# Fitting a minibinder to General stress protein 26

How can a small helical protein cover nonpolar side chains while also satisfying the charged groups around them? That is the problem posed by this site on General stress protein 26 from Alphaproteobacteria, where alanines, leucines and a tryptophan lie among acidic and basic residues. Every structure and binding effect described here is computed, not measured.

Target sequence: MLEARTETQSTDVAQLLAGAARTIEKVRYCWLVTTTPEGHTRARPMGRLLHDPDEDDWRIRFVTDGRSRKTADLAHDGTVSLVFQHDPSDAYVAVSGRAVLRAEESEVRRRWKNAYEAYFPTEQDRAHAAFLELDVEAMELWIRGVTPEPFGLAPTVLKRQPGGRWHLVPLLSR

Starting binder, 80 residues: MKTIPEKTDDEIEEMIKEGMKDIMEEYPDITEEEAIRHASRFLNRYVRIEASVKSEKEAKEWAKKQFKRIKRIYDKLKKQ

Predicted complex (target, then binder):
């Protein structure tokens, strides 16, 4: 190991991932950050759907209006961030990855749940419903009791390798 | 925090019941059977997380044991 500064509270990647998963599960509404074609960022709250246990653990899905400005942003640049903040536990998780819009009628019908009708009250609204799917590729964590002390000094950064394994990014290479 | 192997069967059962309650509150149209399924399979995520830091062979054997344990508890709860 280089003479890189080692946090006095070394953390296990498994513990970091578990903390991130718990935080994501506690936060129904997160912020989705997209990039406009003009190069500016936009953010809006998005309600996370119940995770499909038959999918990758780090896939996050939302239902959205296919006509919205966020769909144009994604068509330009599919790289997005999601920000999960859970104040009661001092837990902050920022994830990033590539988002894909699923608007195909058969895919929307297959995954449709009656609960989504609250967000799409008319038949025309439902006809434009789409799923936004993100596969998480990287995350930055600030989770009290999980990430190294002192809290908030530096982010803990995890990246996903080809094949799906996660690794901790060394502090000095960040 | 206790890993899945460090928890008793009663603790895992309680986690599944709590998860089921939370899911049913958030998704009122979900059936109890589907909610229990989701809650129990959510625990498999933690097993996969623990397995992800082990060697491939060790991870496979270890994870299989924990998945079977969680499934046994799920089957018990489903019959209630």
């Amino acid at each position: 190991m280089l003479e890189a500064r080692t946090e006095t509270q070394s953390t296990d990647v498994a513990q970091l991932l578990a903390g991130a998963a718990r935080t994501i599960e506690k936060v129904r509404y997160c912020w989705l950050v997209t990039t406009t074609p003009e190069g500016h960022t936009r953010a809006r709250p998005m309600g996370r759907l119940l995770h499909d246990p038959d999918e990758d653990d780090w896939r996050i899905r939302f239902v959205t209006d296919g006509r919205s400005r966020k769909t144009a942003d994604l068509a330009h640049d599919g790289t997005v961030s999601l920000v999960f903040q859970h104040d009661p536990s001092d837990a902050y998780v920022a994830v990033s990855g590539r988002a894909v819009l699923r608007a195909e009628e058969s895919e929307v019908r297959r995954r449709w749940k009656n609960a989504y009708e609250a967000y799409f009250p008319t038949e025309q609204d439902r006809a434009h419903a789409a799923f936004l799917e993100l596969d998480v590729e990287a995350m930055e964590l600030w989770i009290r009791g999980v990430t190294p002390e002192p809290f908030g000094l530096a982010p803990t950064v995890l990246k996903r390798q080809p094949g799906g394994r996660w690794h901790l990014v060394p502090l000095l290479s960040r | 925090m206790k890993t899945i192997p460090e928890k008793t069967d009663d603790e895992i059962e309680e986690m599944i019941k709590e998860g089921m309650k939370d899911i049913m509150e958030e998704y009122p149209d979900i059936t109890e059977e589907e909610a229990i399924r989701h809650a129990s399979r959510f625990l498999n995520r933690y097993v996969r997380i623990e397995a992800s830091v082990k060697s491939e062979k060790e991870a496979k054997e270890w994870a299989k044991k924990q998945f079977k344990r969680i499934k046994r508890i799920y089957d018990k709860l489903k019959k209630q």

The binder's second helix supplies most of the contacts, while its first helix and the following loop meet the target around R28 and L50. Each mutant is built on the best design so far and compared with it.

## The second helix and the flanks of the site

The first mutant combines H38F and I49T in the second helix. Binder H38 rests against target L50 and P53, and I49 sits among target A14, L17 and W58. With these mutations, predicted binding appears greatly diminished, and neither is kept.

No reliable bound arrangement emerges. Threonine would bring a hydroxyl group into a nonpolar patch, a plausible cost, but its effect cannot be separated from that of H38F.

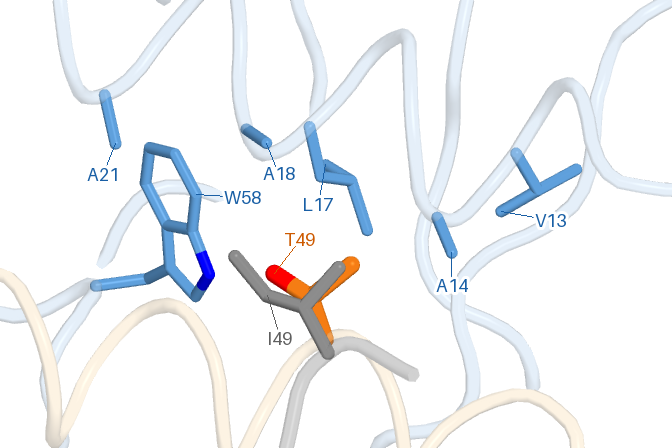
I49T beside target A14, L17 and W58, with the old side chain in gray, the new one in orange and target residues in blue. These views use one predicted model apiece and draw its polar contacts as dashes; only those that persist from model to model count as bonds in the text.

Next come E26Y in the first helix and R48N in the second. Both replace salt-bridging residues: binder E26 pairs with target R28, and binder R48 with target D57. The resulting mutant is predicted to bind more tightly than the starting design, so both mutations carry forward.

Y26 lies against target K26 and R28 and hydrogen-bonds to the K26 backbone, while N48 holds target D57 through a hydrogen bond. Elsewhere, binder D22 gains a salt bridge to target K26 and binder M1 reaches target Q15 and A18, although binder R37 loses its bridge to target D54. The new contacts may outweigh the lost ones, but neither mutation can be credited alone.

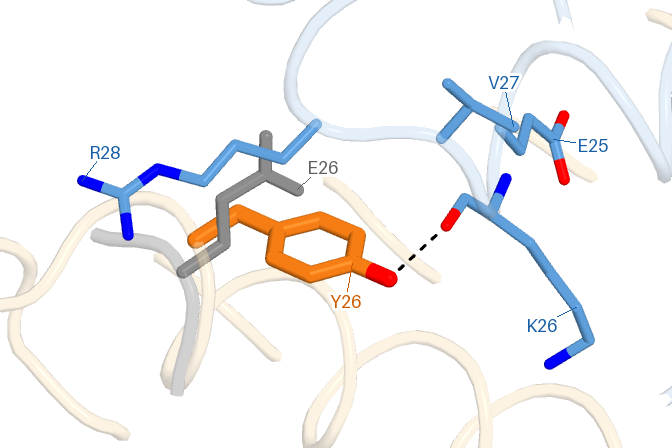
E26Y near target K26 and R28, with the old binder laid onto the new pose.

M1R and I49V alter the N-terminus and the second helix. Binder M1 touches target A18 and R22 and makes a backbone hydrogen bond with Q15, while I49 occupies the nonpolar patch. This mutant's computed affinity is far lower than that of the best design so far, and it is dropped.

The complex cannot be modelled with confidence. Valine, like threonine, is smaller than isoleucine, so incomplete filling of the patch would fit both results at position 49. Each comes with a second mutation, however.

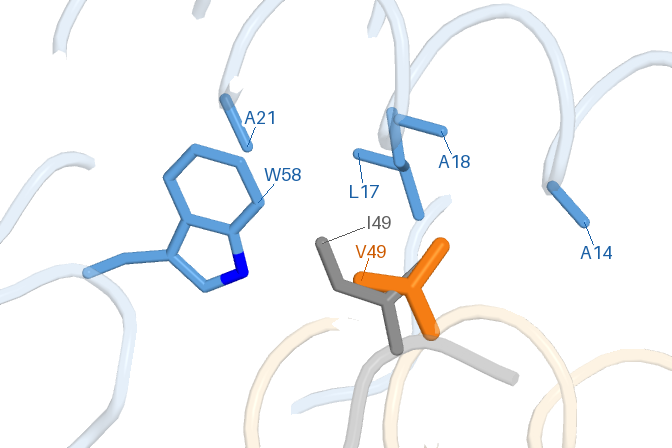
I49V among target A14, L17, A18, A21 and W58.

D29S and K54W both lie in binder loops. D29 has no lasting contact with the target, whereas K54 makes a backbone hydrogen bond with target R165. Predicted affinity goes down, and the pair is set aside.

S29 stays out of contact, W54 leans on target L2 without the R165 bond, and binder V53 picks up target S10. These contacts do not clearly explain the decline, which could also involve the removal of either charge.

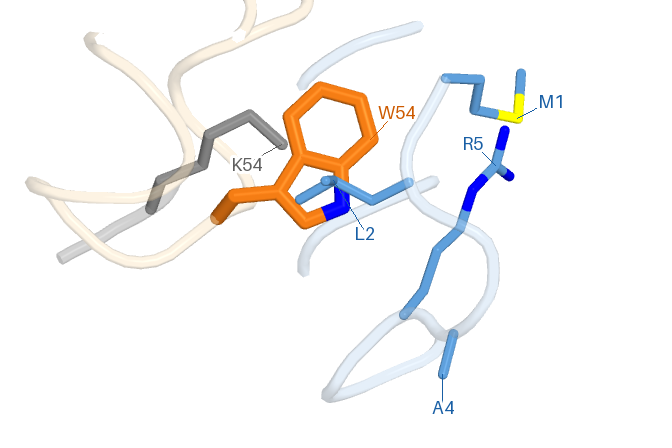
K54W with target M1, L2, A4 and R5.

## Between target A18, E25 and D57

Y26Q and R45D are tested together. Binder Y26 contacts target K26 and R28. R45, in the second helix, forms a salt bridge with target E25, hydrogen-bonds to H51 and lies against D57. The modelled affinity trails that of the best design so far by a wide margin, so the mutant is discarded.

It has no dependable placement on the target. Aspartate at position 45 would sit between two target carboxylates, making repulsion a reasonable suspect, though this pair alone cannot assign blame.

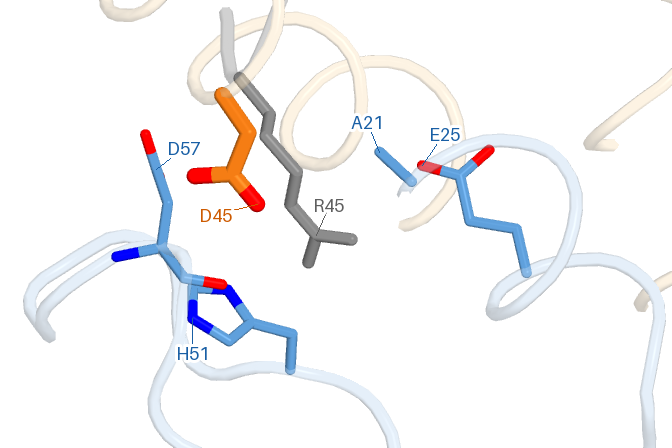
R45D near target E25, H51 and D57, with the mutant laid onto the earlier design's pose.

R45E changes only the arginine that meets target E25, H51 and D57. In its presence, predicted binding appears sharply reduced, and arginine stays.

Again no convincing complex forms, and here a single mutation is responsible. Glutamate reaches farther than aspartate, but probably has the same drawback of offering negative charge to an acidic surface.

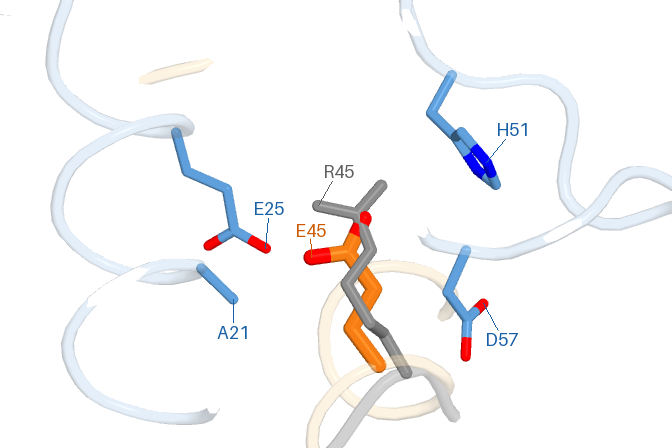
R45E near target E25, H51 and D57, with the mutant superimposed on the earlier design's pose.

One position along, Y46R replaces a binder tyrosine that rests on target A18. The result is expected to be a looser binder than the best design so far and is not retained.

R46 still touches A18, so the contacts alone give no explanation. A flat ring may cover that alanine better than a flexible charged chain does, particularly with target R22 nearby.

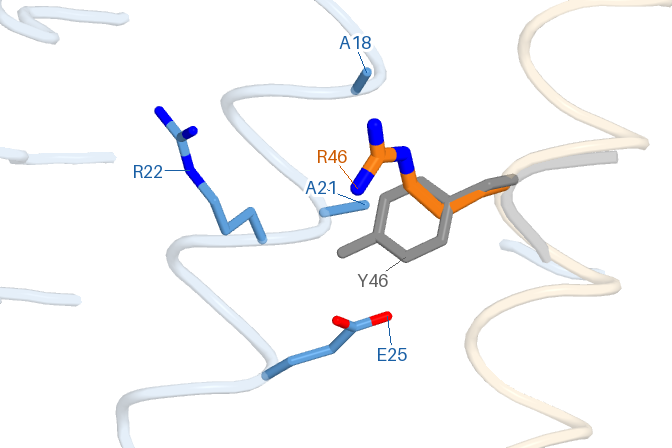
Y46R beside target A18, A21, R22 and E25.

## Around target L50

K2S changes a binder loop residue with no regular target contact, and I23V shortens a first-helix side chain that presses on target L50. Computed affinity is lower for this mutant, so both are left behind.

V23 still reaches L50 and S2 remains unengaged, but binder M1 loses target Q15 and A18. Either thinner packing or a shifted N-terminus could account for the result.

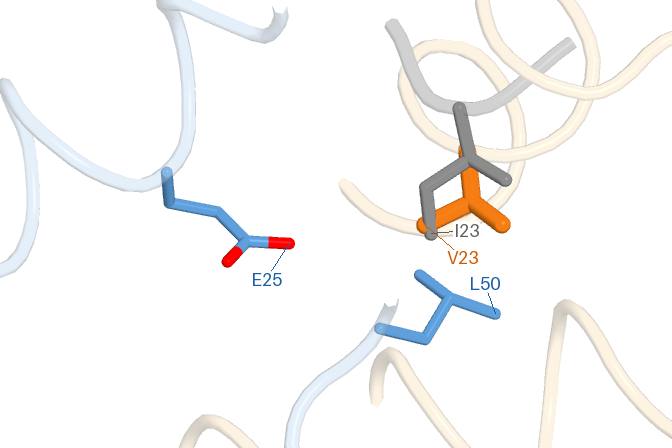
I23V with target E25 and L50.

H38Y enlarges the second-helix residue that also leans on target L50. Predicted affinity falls, and histidine remains.

Y38 touches target L50 and P53, and binder Y26 gains hydrogen bonds to the target backbone. Meanwhile, binder M1 loses target Q15 and A18, and binder D22 loses its salt bridge. The larger ring may shift the whole binder, which is a reason to inspect the entire interface after any mutation.

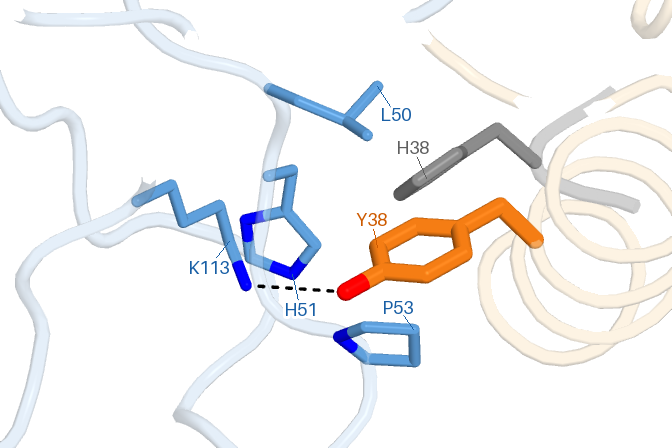
H38Y near target L50, H51, P53 and K113.

T3N and Y27L are both loop mutations. Binder T3 has no persistent partner, while Y27 covers target L50 and hydrogen-bonds to the backbone of target R48. The affinity predicted for the pair falls short of the best design so far, and neither is adopted.

N3 only grazes target Q15. L27 keeps the L50 contact but has no hydroxyl for the hydrogen bond, a possible cost. Binder Y26 also switches backbone partners and M1 loses contacts, so the cause is uncertain.

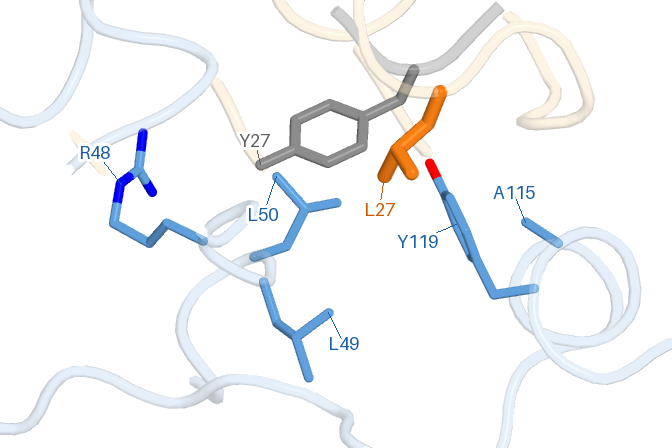
Y27L with target R48, L49, L50, A115 and Y119.

## From target Q15 to the R28 loop

M1L and R45A replace the binder methionine beside target Q15, A18 and R22 and the arginine bridging to target E25. With both present, modelled binding appears much weaker, and the mutant is rejected.

No trustworthy pose is available to inspect. Alanine adds no negative charge, so simply losing the arginine's interactions may be costly, although M1L could contribute.

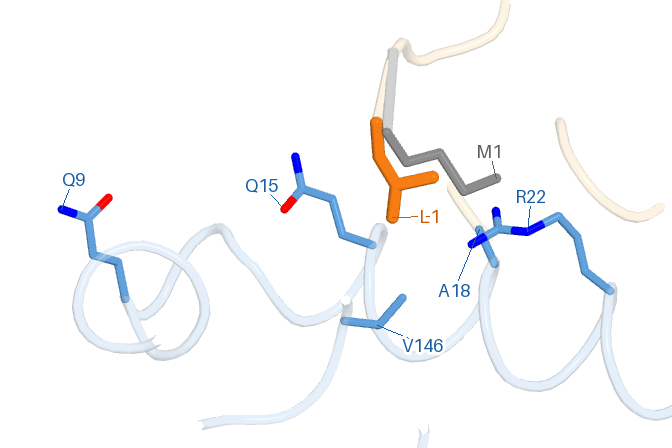
M1L near target Q15, A18 and R22.

E25Q and Y26Q change neighbours in the first helix. Binder E25 only brushes target R28, while Y26 lies against target K26 and R28 and bonds to the K26 backbone. This mutant is predicted to bind far more tightly than the best design so far and takes its place.

Q25 makes no lasting contact. Q26 stays against target K26 and R28 and hydrogen-bonds to the backbones of target E25 and R28, as well as to target R48. Binder M1 loses target A18, and K54 loses its bond to target R165. Glutamine's amide both donates and accepts hydrogen bonds, which may suit this stretch of backbone, but E25Q could share the credit. The earlier failure of Y26Q with R45D now looks attributable to the aspartate.

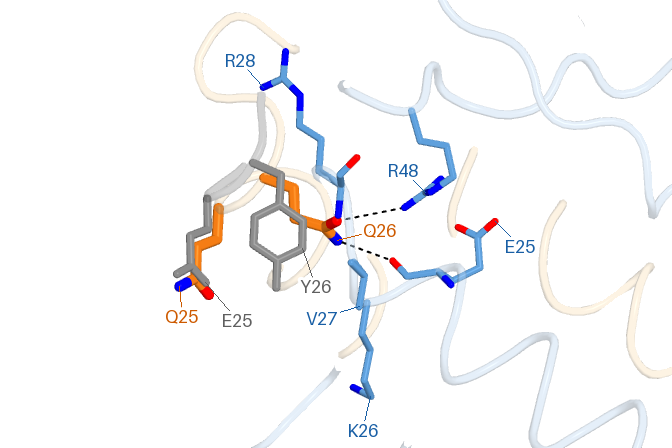
Y26Q and E25Q beside target E25, K26, V27, R28 and R48.

P28Y replaces a binder loop proline that just skims target R28. The mutant's computed affinity is lower, so proline is kept.

Y28 finds no stable partner on the target. The contacts explain little, but proline's rigidity may help position binder Q26 and Y27.

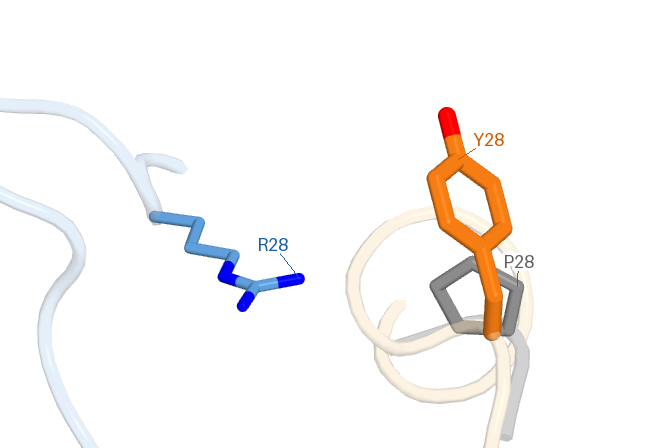
P28Y near target R28.

D22G removes the first-helix side chain that pairs with target K26, and Y46K replaces the ring over target A18. Predicted affinity drops steeply, and neither mutation carries forward.

G22 has no steady contact, K46 scarcely reaches A18, and binder Q26 loses its bond to target R48. Lysine echoes the poor showing of arginine at position 46, while glycine gives up a salt bridge and may loosen the helix. Their shares of the loss are unknown.

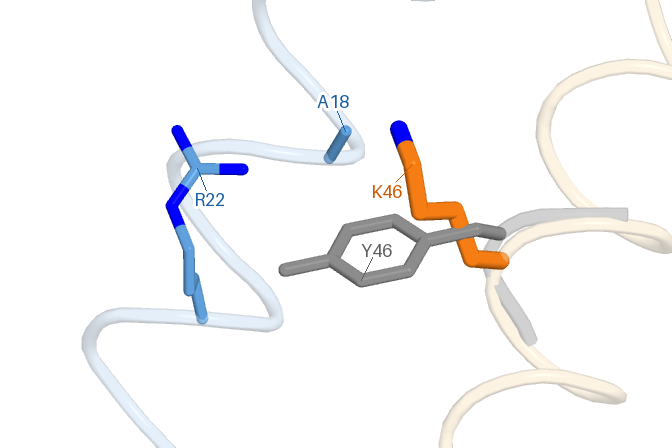
Y46K beside target A18 and R22.

## The P53 edge and the supporting helix

H38V and R41I put branched nonpolar residues into the second helix, where H38 meets target L50 and R41 meets target P53. The expected affinity trails that of the best design so far, which stays unchanged.

Both new residues keep those partners. Binder Y46 gains contacts with target A21, R22 and E25, while F42 loses target A21 and Q26 loses its bond to target R48. This exchange gives no clear explanation, though side chains branched close to the backbone may fit this helix less well.

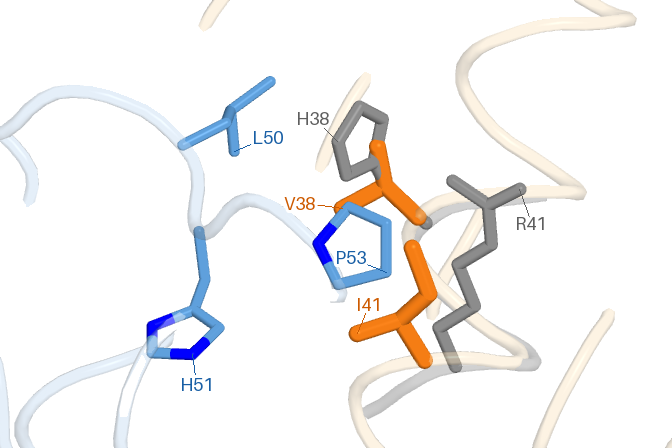
H38V and R41I with target L50, H51 and P53.

W62Y lies in the binder's third helix, where the tryptophan makes no sustained target contact. The resulting mutant is a tighter predicted binder than the best design so far, and the mutation is kept.

Y62 does not engage the target either, and binder Q26 loses its bond to target R48, so that bond seems dispensable. The contacts do not explain the gain, although altered packing within the binder is one possibility.

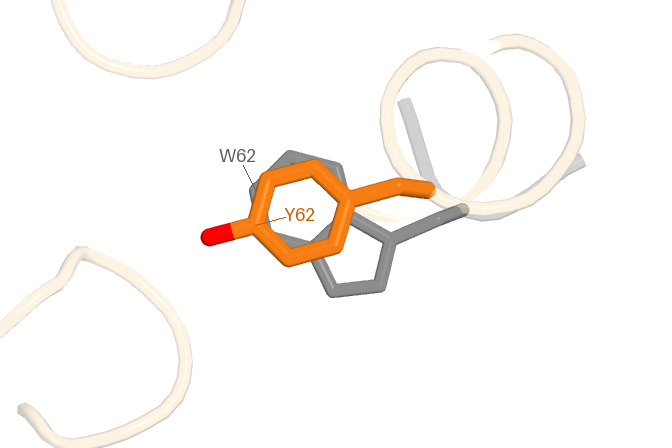
W62Y, with no target residue close enough to be drawn.

## The interface as a whole

The best design overall carries E25Q, E26Q, R48N and W62Y relative to the start. It is predicted to bind far better than the starting design, and its interface is modelled with confidence.

Final sequence: MKTIPEKTDDEIEEMIKEGMKDIMQQYPDITEEEAIRHASRFLNRYVNIEASVKSEKEAKEYAKKQFKRIKRIYDKLKKQ

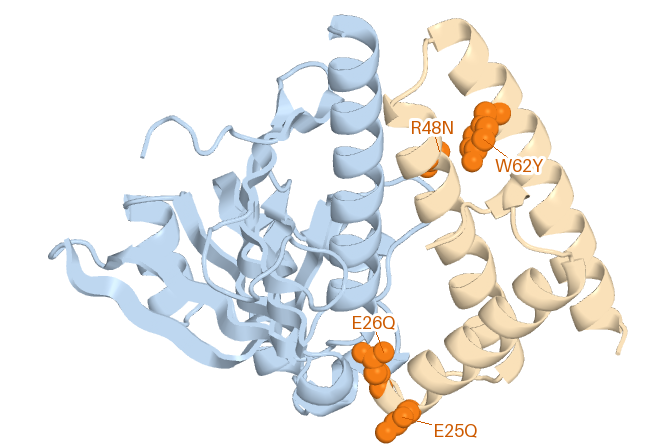
The final complex, with the target in pale blue, the binder in pale orange and side chains that differ from the start as orange spheres.

Along the binder's second helix, the predictions favor arginine at 45, between target E25 and D57, and tyrosine at 46, over target A18. Single mutations support both choices, as well as histidine over tyrosine at 38. Paired mutations suggest, less firmly, a full-sized isoleucine at 49 against target A14, L17 and W58, and a neutral amide at 48 for target D57.

Around the first helix, they favor glutamine at 26 to hydrogen-bond with the target backbone, accompanied by glutamine at 25 and proline at 28. The preferred designs also keep binder D22 opposite target K26, and I23 and Y27 on target L50. Away from the interface, tyrosine is preferred to tryptophan at 62.

The predictions argue against acidic residues at 45 and basic residues at 46, and more tentatively against shortening the side chains at 23, 45 and 49 or replacing binder M1.